Target, a DNA-binding FadR family transcriptional regulator from Halolamina: MSPAKRQSRRRRSSEIEATIFEACWRLYQRDETDLLEGGVASARIANELGITRDRARSALQRLGSQGVVVSVQGAAPEDYRARRSFVPAPFADGTGGEQP

Starting antibody Fv: VH: EVQLQQSGPELVQPGASVKISCKTSGYDSDLSEIHWVKQSHGKSLEWIGGIYPGNGKTSYKQSFKDKATLTVDKSSSTAYMELNSLTSEDSAVYYCATIFFPYWGQGTLVTVSA VL: DILLTQSPAILSVSPGERVSFSCRASQSVGGFLHWFQQRINGSPRLLIEYASKLASGIPSRFSGSGSGTDFTLTINSVESEDIADYYCQQIMQIPITFGSGTKLEIK

Backbone model:
């Protein structure tokens, strides 16, 4: 793997993190009532972006380690099985968004 | 092509209120947030708050919670910011911008003078 | 609140020189820092998003680097049209905050 190809892969990974963060933010603001426990599931982000669930989950874990999103336990509305979901850090304690 | 067109300059007396508009075009306002930013003369930019047009959900910097009110009229694709109880410290240029700030309005100068 | 401190307040350089702007965050923002240009009487213009991604329509002489708390905007060969104020911004936390700004002057 050439240095240029390694740098290109690193930039693509950084770009996917940004894209996933933005999707998480938009989905959180858009569909707050559709998410048990108040977070956005990695599967929902994956569907929104047309990427694999594993790719979305890996990026969300890296964003979580940076403090940019907060992982919370949520139940899927379809089957009520516990799923990890994600809240953008600004909204994690409920102070960032207000309804009219 | 995304455009944000703001209302024109305002000259107002202390104690009054002003309502600034931000009309968006080329952008689906039901799926995006509008954010507002204050810039006092010779000073840096200060985020005021944001609003999601789809449900009217707002967020504010704490210092602006009692100063600014953000609203939206979805039928006209226009966001509004009302500033109340104006003082000379509210004299500034006010900008609207889209979510994540790639597009900005031209700014609205508010001058509060006796 | 996350404080963004830009230094120096004023940069004065000759045309064609390389110039770098510093932005320091009071706590880590990861890579979630953006750079804006504001010319006199103009609106802010997005230059760099997410520390290093060049925004649409921005000339390649602009670049950004850094992560965590220390960030740099670089113009590799300054042109007269680059006379402006430059601001960094974080979007990781509400309130969203901007840096104190650096004014670029051309000698």
């Amino acid at each position: 793997m050439s240095p240029a190809k390694r740098q290109s892969r690193r930039r693509r990974s950084s770009e996917i993190e940004a894209t996933i963060f933005e999707a998480c933010w938009r989905l959180y603001q858009r569909d707050e009532t559709d998410l048990l426990e108040g977070g956005v599931a990695s599967a929902r982000i994956a569907n929104e972006l047309g990427i694999t669930r594993d790719r979305a989950r890996s990026a969300l874990q890296r964003l979580g380690s940076q403090g940019v999103v907060v992982s919370v336990q949520g139940a899927a509305p379809e089957d009520y099985r516990a799923r990890r979901s994600f809240v953008p850090a600004p909204f994690a304690d409920g102070t960032g968004g207000e309804q009219p | 092509e995304v455009q944000l067109q703001q209302s024109g300059p305002e000259l107002v007396q202390p104690g009054a209120s002003v309502k600034i508009s931000c009309k968006t075009s080329g952008y689906d306002s039901d799926l995006s947030e509008i954010h507002w930013v204050k810039q006092s003369h010779g000073k840096s930019l200060e985020w005021i708050g944001g609003i999601y047009p789809g449900n009217g959900k707002t967020s504010y910097k704490q210092s602006f919670k009692d100063k600014a009110t953000l609203t939206v009229d979805k039928s006209s694709s226009t966001a509004y910011m009302e500033l109340n109880s104006l003082t000379s410290e509210d004299s500034a240029v006010y900008y609207c911008a889209t979510i994540f700030f790639p597009y900005w309005g031209q700014g609205t100068l508010v001058t509060v003078s006796a | 609140d996350i404080l963004l401190t830009q230094s120096p307040a004023i940069l004065s350089v000759s045309p064609g020189e390389r110039v770098s702007f510093s932005c320091r965050a009071s706590q880590s923002v990861g890579g979630f820092l953006h750079w804006f240009q504001q010319r006199i009487n103009g609106s802010p213009r997005l230059l760099i998003e997410y520390a290093s991604k060049l925004a649409s329509g921005i000339p390649s002489r602009f670049s950004g680097s850094g992560s965590g708390t220390d960030f740099t905007l670089t113009i590799n060969s300054v042109e007269s049209e680059d006379i402006a104020d430059y601001y960094c911004q974080q979007i990781m936390q509400i309130p969203i905050t901007f840096g104190s700004g650096t004014k670029l002057e051309i000698k």

The site centred on a helical stretch of the target that presented Ala18, Phe21, Glu22, Trp25, Arg26, Gln29 and Arg30, with further nonpolar surface at Leu63, Val68, Pro90 and Phe91. Target residues carry no prefix here, while antibody residues are marked H: or L: for the heavy or light chain and numbered sequentially along each. Nothing was measured in the lab: all structures and outcomes were computational predictions.

In the starting design, H:Glu33 hydrogen-bonded to Trp25 and Gln29, H:Tyr52 lay against Gln29 and Arg30, and H:Phe100 covered Glu22, Trp25 and Arg26. From the light chain, L:Tyr50 met Ala18 and Glu22, L:Phe32 and L:Ile91 shared Phe21, L:Met92 touched Val68, and L:Ile94 reached Pro90, Phe91 and Gly96. Each swap was made on the baseline, meaning the best design so far, and compared with it. The starting design was the first baseline.

H:E33D, in CDR-H1, ranked far lower than the baseline. Aspartate kept the charge of glutamate but was one methylene shorter, and it only grazed Trp25 and Gln29, where glutamate had made hydrogen bonds. The antibody also shifted on the target, and H:Asn55 lost its hydrogen bond to the backbone of Gln29. In this pose the shorter side chain apparently could not bring its carboxylate close enough to the indole and amide NH groups.

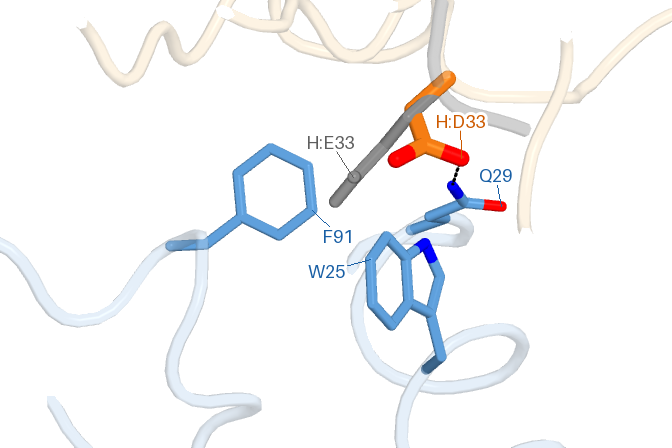
H:E33D with target Trp25, Gln29 and Phe91 in blue, the old side chain in gray and the new one in orange, and the old binder laid onto the new pose. Each close-up shows one of several predicted models, with close polar atoms joined by dashes; a bond that most other predictions lack is treated as absent in the text.

The CDR-H2 swap H:Y52F was far inferior by the score. Tyrosine had rested on Gln29 and Arg30, whereas phenylalanine settled against Tyr28, Gln29 and Phe91 in an altered pose. H:Ile99 picked up contact with Trp25, but H:Glu33 lost its hydrogen bond to Gln29. Without its hydroxyl, the ring may have favored more aromatic surroundings, at the expense of the polar contact next to it.

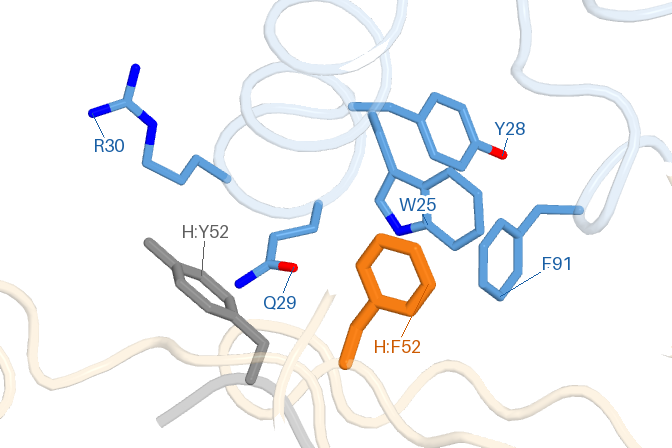
H:Y52F with target Trp25, Tyr28, Gln29, Arg30 and Phe91.

With L:I91W in CDR-L3, the design ranked far lower. Isoleucine had made a nonpolar contact with Phe21, and the tryptophan variant could not be placed reliably on the target, so it offered no new contacts to interpret. A plausible reading was that the indole was too bulky for a spot where L:Phe32 also pressed on the same target ring.

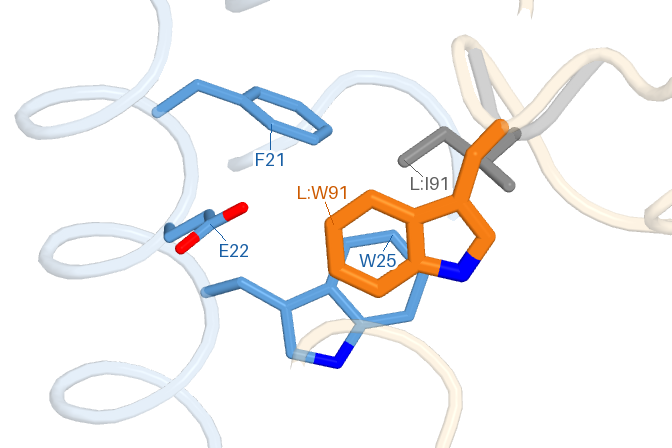
L:I91W with target Phe21, Glu22 and Trp25, the variant laid onto the earlier design's pose.

L:Y50F, in CDR-L2, came out far inferior to the baseline by the score. The tyrosine had lain against Ala18 and Glu22 and hydrogen-bonded to the latter. The phenylalanine variant yielded no trustworthy pose, but its side chain had no hydroxyl with which to make that bond. The loss may have mattered all the more because the acidic framework residue L:Glu49 also sat close to Glu22, a like-charge pairing that a nearby donor could help offset.

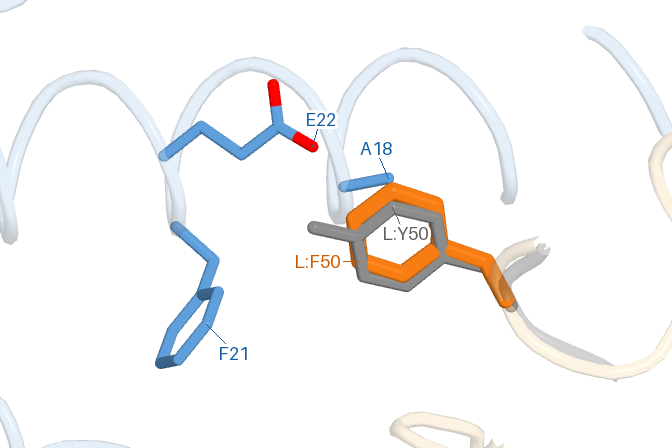
L:Y50F with target Ala18, Phe21 and Glu22, the variant laid onto the earlier design's pose.

The design carrying L:I94V in CDR-L3 ranked lower. Isoleucine had spanned Pro90, Phe91 and Gly96, while valine, smaller by one carbon, held on to Pro90 alone. Both side chains were nonpolar and beta-branched, so the likely cost was reduced reach across this patch of the target.

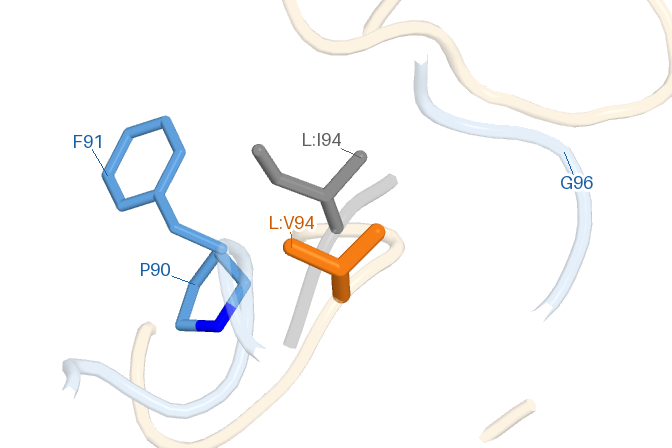
L:I94V with target Pro90, Phe91 and Gly96.

H:Y52R ranked far lower than the baseline, which was still the starting design. The swap removed the ring that had leaned on Gln29 and Arg30, and no dependable pose emerged for the variant. A flexible, positively charged side chain was probably a poor substitute beside the target's own Arg30, although there were no modelled contacts to confirm this.

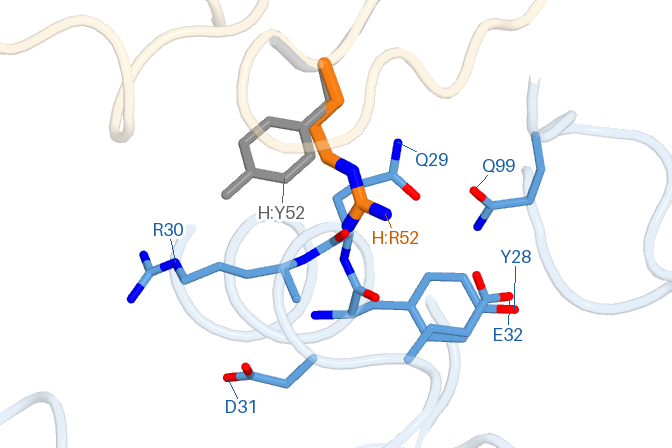
H:Y52R with target Tyr28, Gln29, Arg30, Asp31, Glu32 and Gln99, the variant laid onto the earlier design's pose.

The CDR-L3 swap L:M92V was superior by the score. Valine touched Val68 just as methionine had, and over in CDR-H3, H:Ile99 gained contact with Trp25. A short, branched side chain has less freedom to lose on binding than methionine, so it may have made the same nonpolar contact more cheaply. The added packing on Trp25 could also have contributed. L:M92V was carried forward, and this design became the baseline.

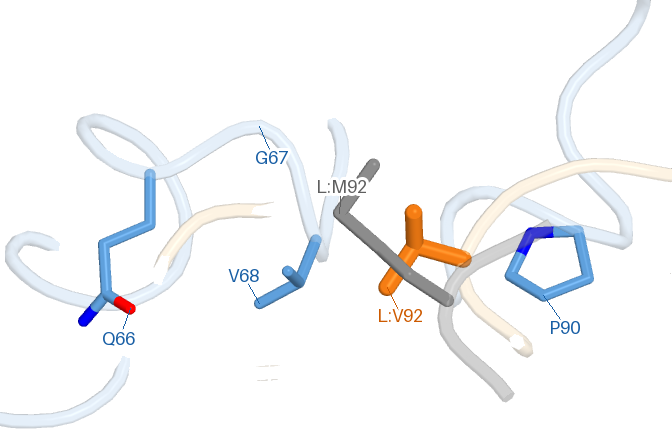
L:M92V with target Gln66, Gly67, Val68 and Pro90.

H:D30A, in CDR-H1, ranked about level with the new baseline. Neither aspartate nor alanine made a lasting contact with the target, which was consistent with the charge there being dispensable. The contact between H:Ile99 and Trp25 disappeared without an evident penalty, a reason for caution in crediting it with the previous gain. The swap was not kept.

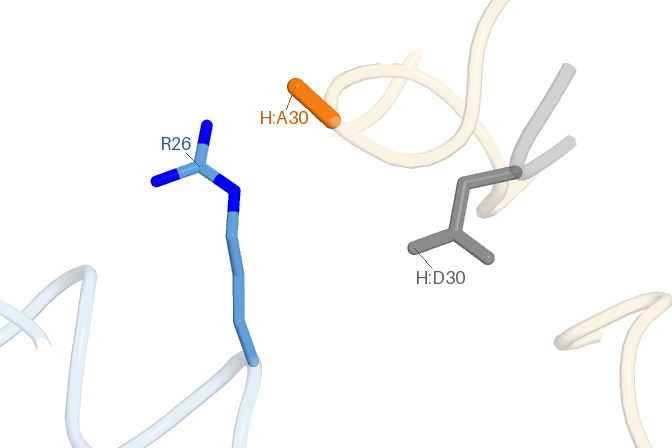
H:D30A with target Arg26, the old binder laid onto the new pose.

Reversing a charge with H:E33R made the design far inferior by the score. In the baseline, glutamate both lay against Trp25 and Gln29 and hydrogen-bonded to them. Arginine stayed in contact with both but made neither bond. The pose moved, and H:Lys57 lost a hydrogen bond that it made to the backbone of Tyr28 in this baseline. Contact alone was seemingly not enough: the indole NH of Trp25 calls for an acceptor, and the guanidinium group of arginine is a donor.

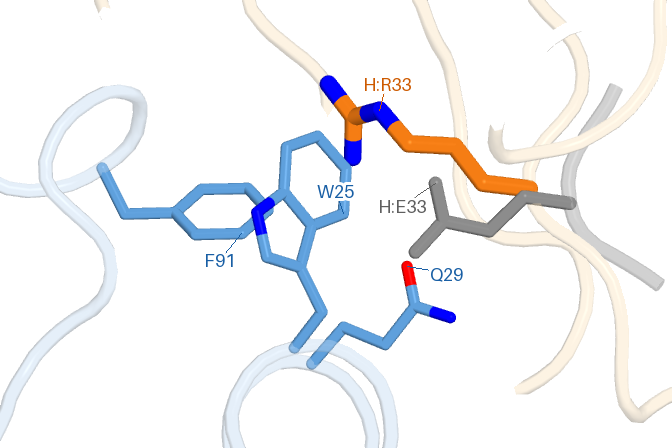
H:E33R with target Trp25, Gln29 and Phe91.

H:E33Y, at the same position, ranked lower. The tyrosine gave up the contacts with Trp25 and Gln29 and lay against Phe91 instead. Again the antibody shifted and the bond from H:Lys57 to the Tyr28 backbone was lost. The new aromatic contact did not appear to make up for the hydrogen bonds of the carboxylate.

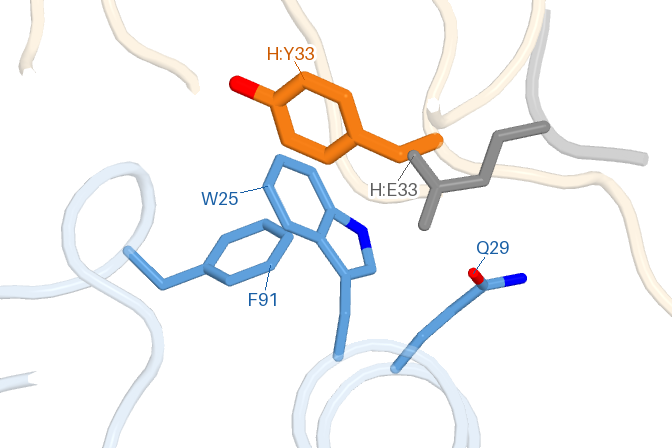
H:E33Y with target Trp25, Gln29 and Phe91.

The design with H:H35I in CDR-H1 ranked far lower. Neither histidine nor isoleucine steadily touched the target, so direct contacts did not explain the result. The pose changed, however, with H:Phe100 gaining contact with Phe21 and H:Lys57 losing its bond to the Tyr28 backbone. This position commonly faces the junction of the heavy and light domains, and the histidine may have supported the loops that did meet the target.

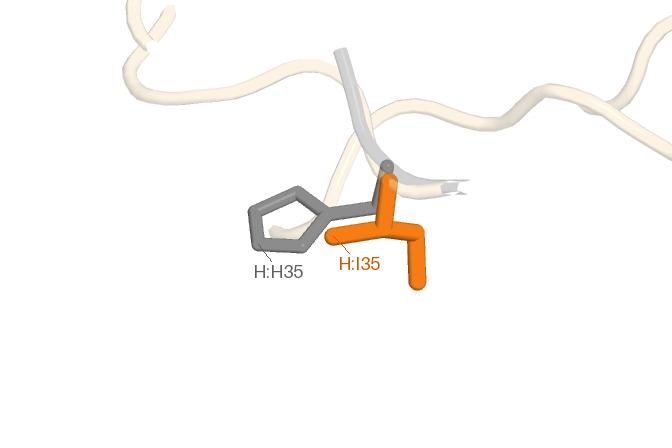
H:H35I with the old binder laid onto the new pose and no target residue close enough to be drawn.

By the score, L:Y50Q was far inferior to the baseline. Glutamine preserved the hydrogen bond to Glu22 and the contact with Ala18, and L:Phe32 now reached Ala18 too. What went missing was the packing of the tyrosine against Glu22. Taken with L:Y50F, which had kept the ring and removed the donor, this suggested that the position needed both features in one side chain.

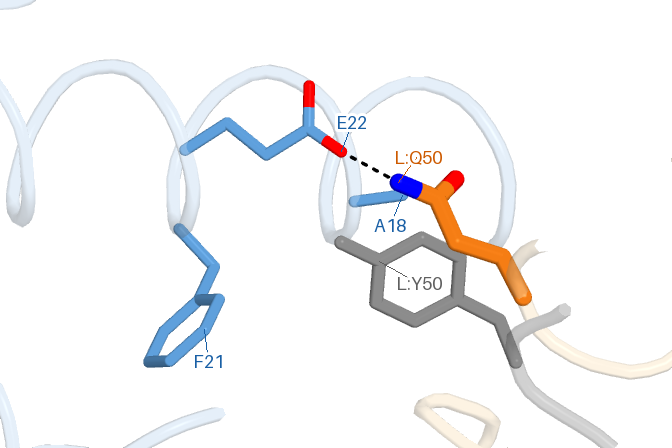
L:Y50Q with target Ala18, Phe21 and Glu22.

H:E33D, made this time on the baseline containing L:M92V, ranked about the same. Aspartate now hydrogen-bonded to Trp25 and Gln29, though it lacked the packing that glutamate had against them, and H:Lys57 lost its bond to the Tyr28 backbone. On the starting design the same swap had broken the bonds to Trp25 and Gln29 and ranked far lower. The contrast implied that those bonds were what counted, and that the shorter acid could make them only in some backgrounds. The baseline retained glutamate.

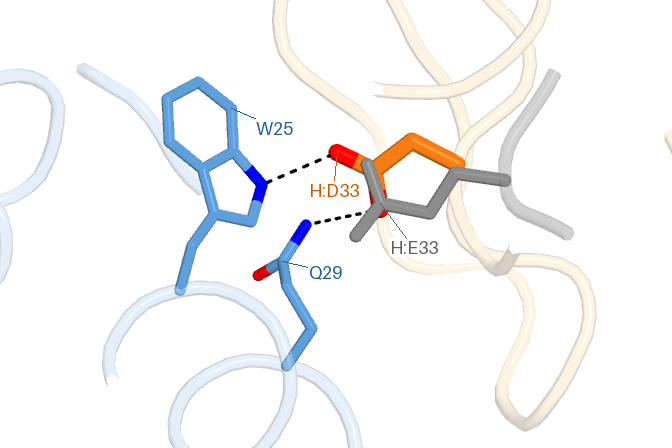
H:E33D with target Trp25 and Gln29.

H:Y27D, in CDR-H1, left the ranking essentially unchanged. The tyrosine had no persistent contact with the target, and the aspartate made none either. Even this large change in size and charge was tolerated, presumably because it lay outside the working interface. It was not carried forward.

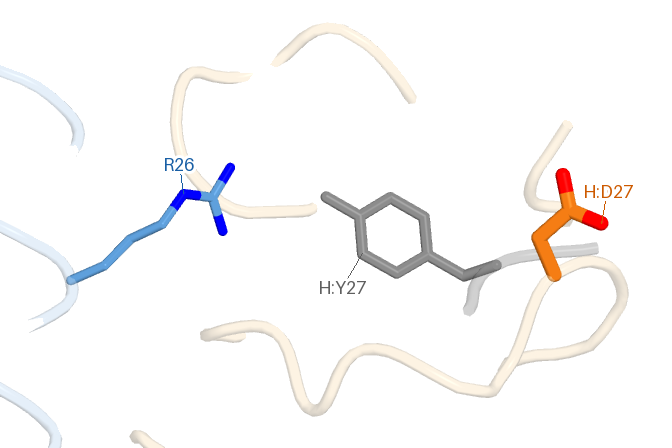
H:Y27D with target Arg26.

With L:I94F in CDR-L3, the design ranked higher. In the baseline containing L:M92V, isoleucine touched only Pro90, whereas phenylalanine reached Trp25, Pro90 and Phe91. The pose adjusted and H:Lys57 let go of the Tyr28 backbone, so that bond was evidently not essential. A larger, flat ring probably suited this cluster of proline and aromatic side chains, in line with the drop seen for the smaller valine. The swap was kept.

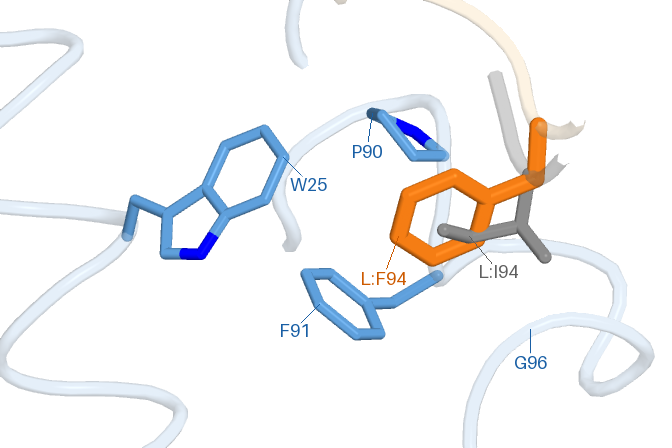
L:I94F with target Trp25, Pro90, Phe91 and Gly96.

The best design overall was L:M92V + L:I94F, which ranked far higher than the starting design and had a confidently predicted interface.

Final sequence: VH: EVQLQQSGPELVQPGASVKISCKTSGYDSDLSEIHWVKQSHGKSLEWIGGIYPGNGKTSYKQSFKDKATLTVDKSSSTAYMELNSLTSEDSAVYYCATIFFPYWGQGTLVTVSA VL: DILLTQSPAILSVSPGERVSFSCRASQSVGGFLHWFQQRINGSPRLLIEYASKLASGIPSRFSGSGSGTDFTLTINSVESEDIADYYCQQIVQFPITFGSGTKLEIK

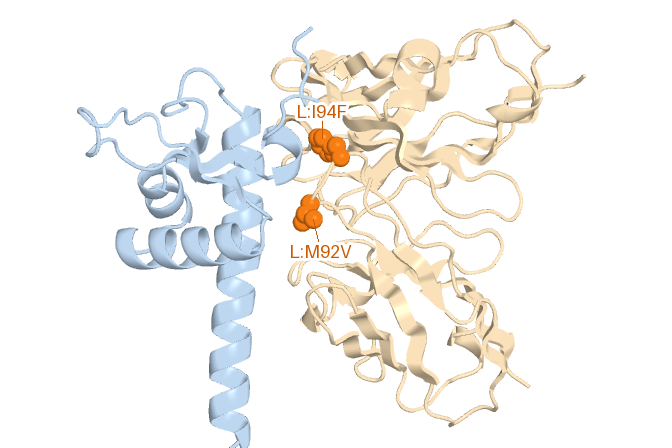
The whole final complex, with the target in pale blue, the binder in pale orange and the side chains that differ from the start as orange spheres.

Overall, the predictions favored a binder that paired hydrogen bonds to the target helix with well-fitted nonpolar side chains in CDR-L3. They favored an acid at H:33 to bond with Trp25 and Gln29, with glutamate more dependable than aspartate. Tyrosine was preferred both at L:50, where it offered Glu22 a ring and a donor, and at H:52, beside Gln29 and Arg30. In CDR-L3, the preferred side chains were isoleucine at L:91 against Phe21, a compact valine at L:92 against Val68, and phenylalanine at L:94 across Trp25, Pro90 and Phe91. H:Ile99, H:Phe100 and L:Phe32 supplied further packing in the final model, and H:Lys57 bonded to Gln29 and paired with Glu32, though none of these was varied.

The predictions argued against arginine or tyrosine at H:33, removing the hydroxyl or ring from L:Tyr50 or H:Tyr52, enlarging L:91 to tryptophan, and shrinking L:94. They also favored keeping H:His35, even though it made no steady contact with the target.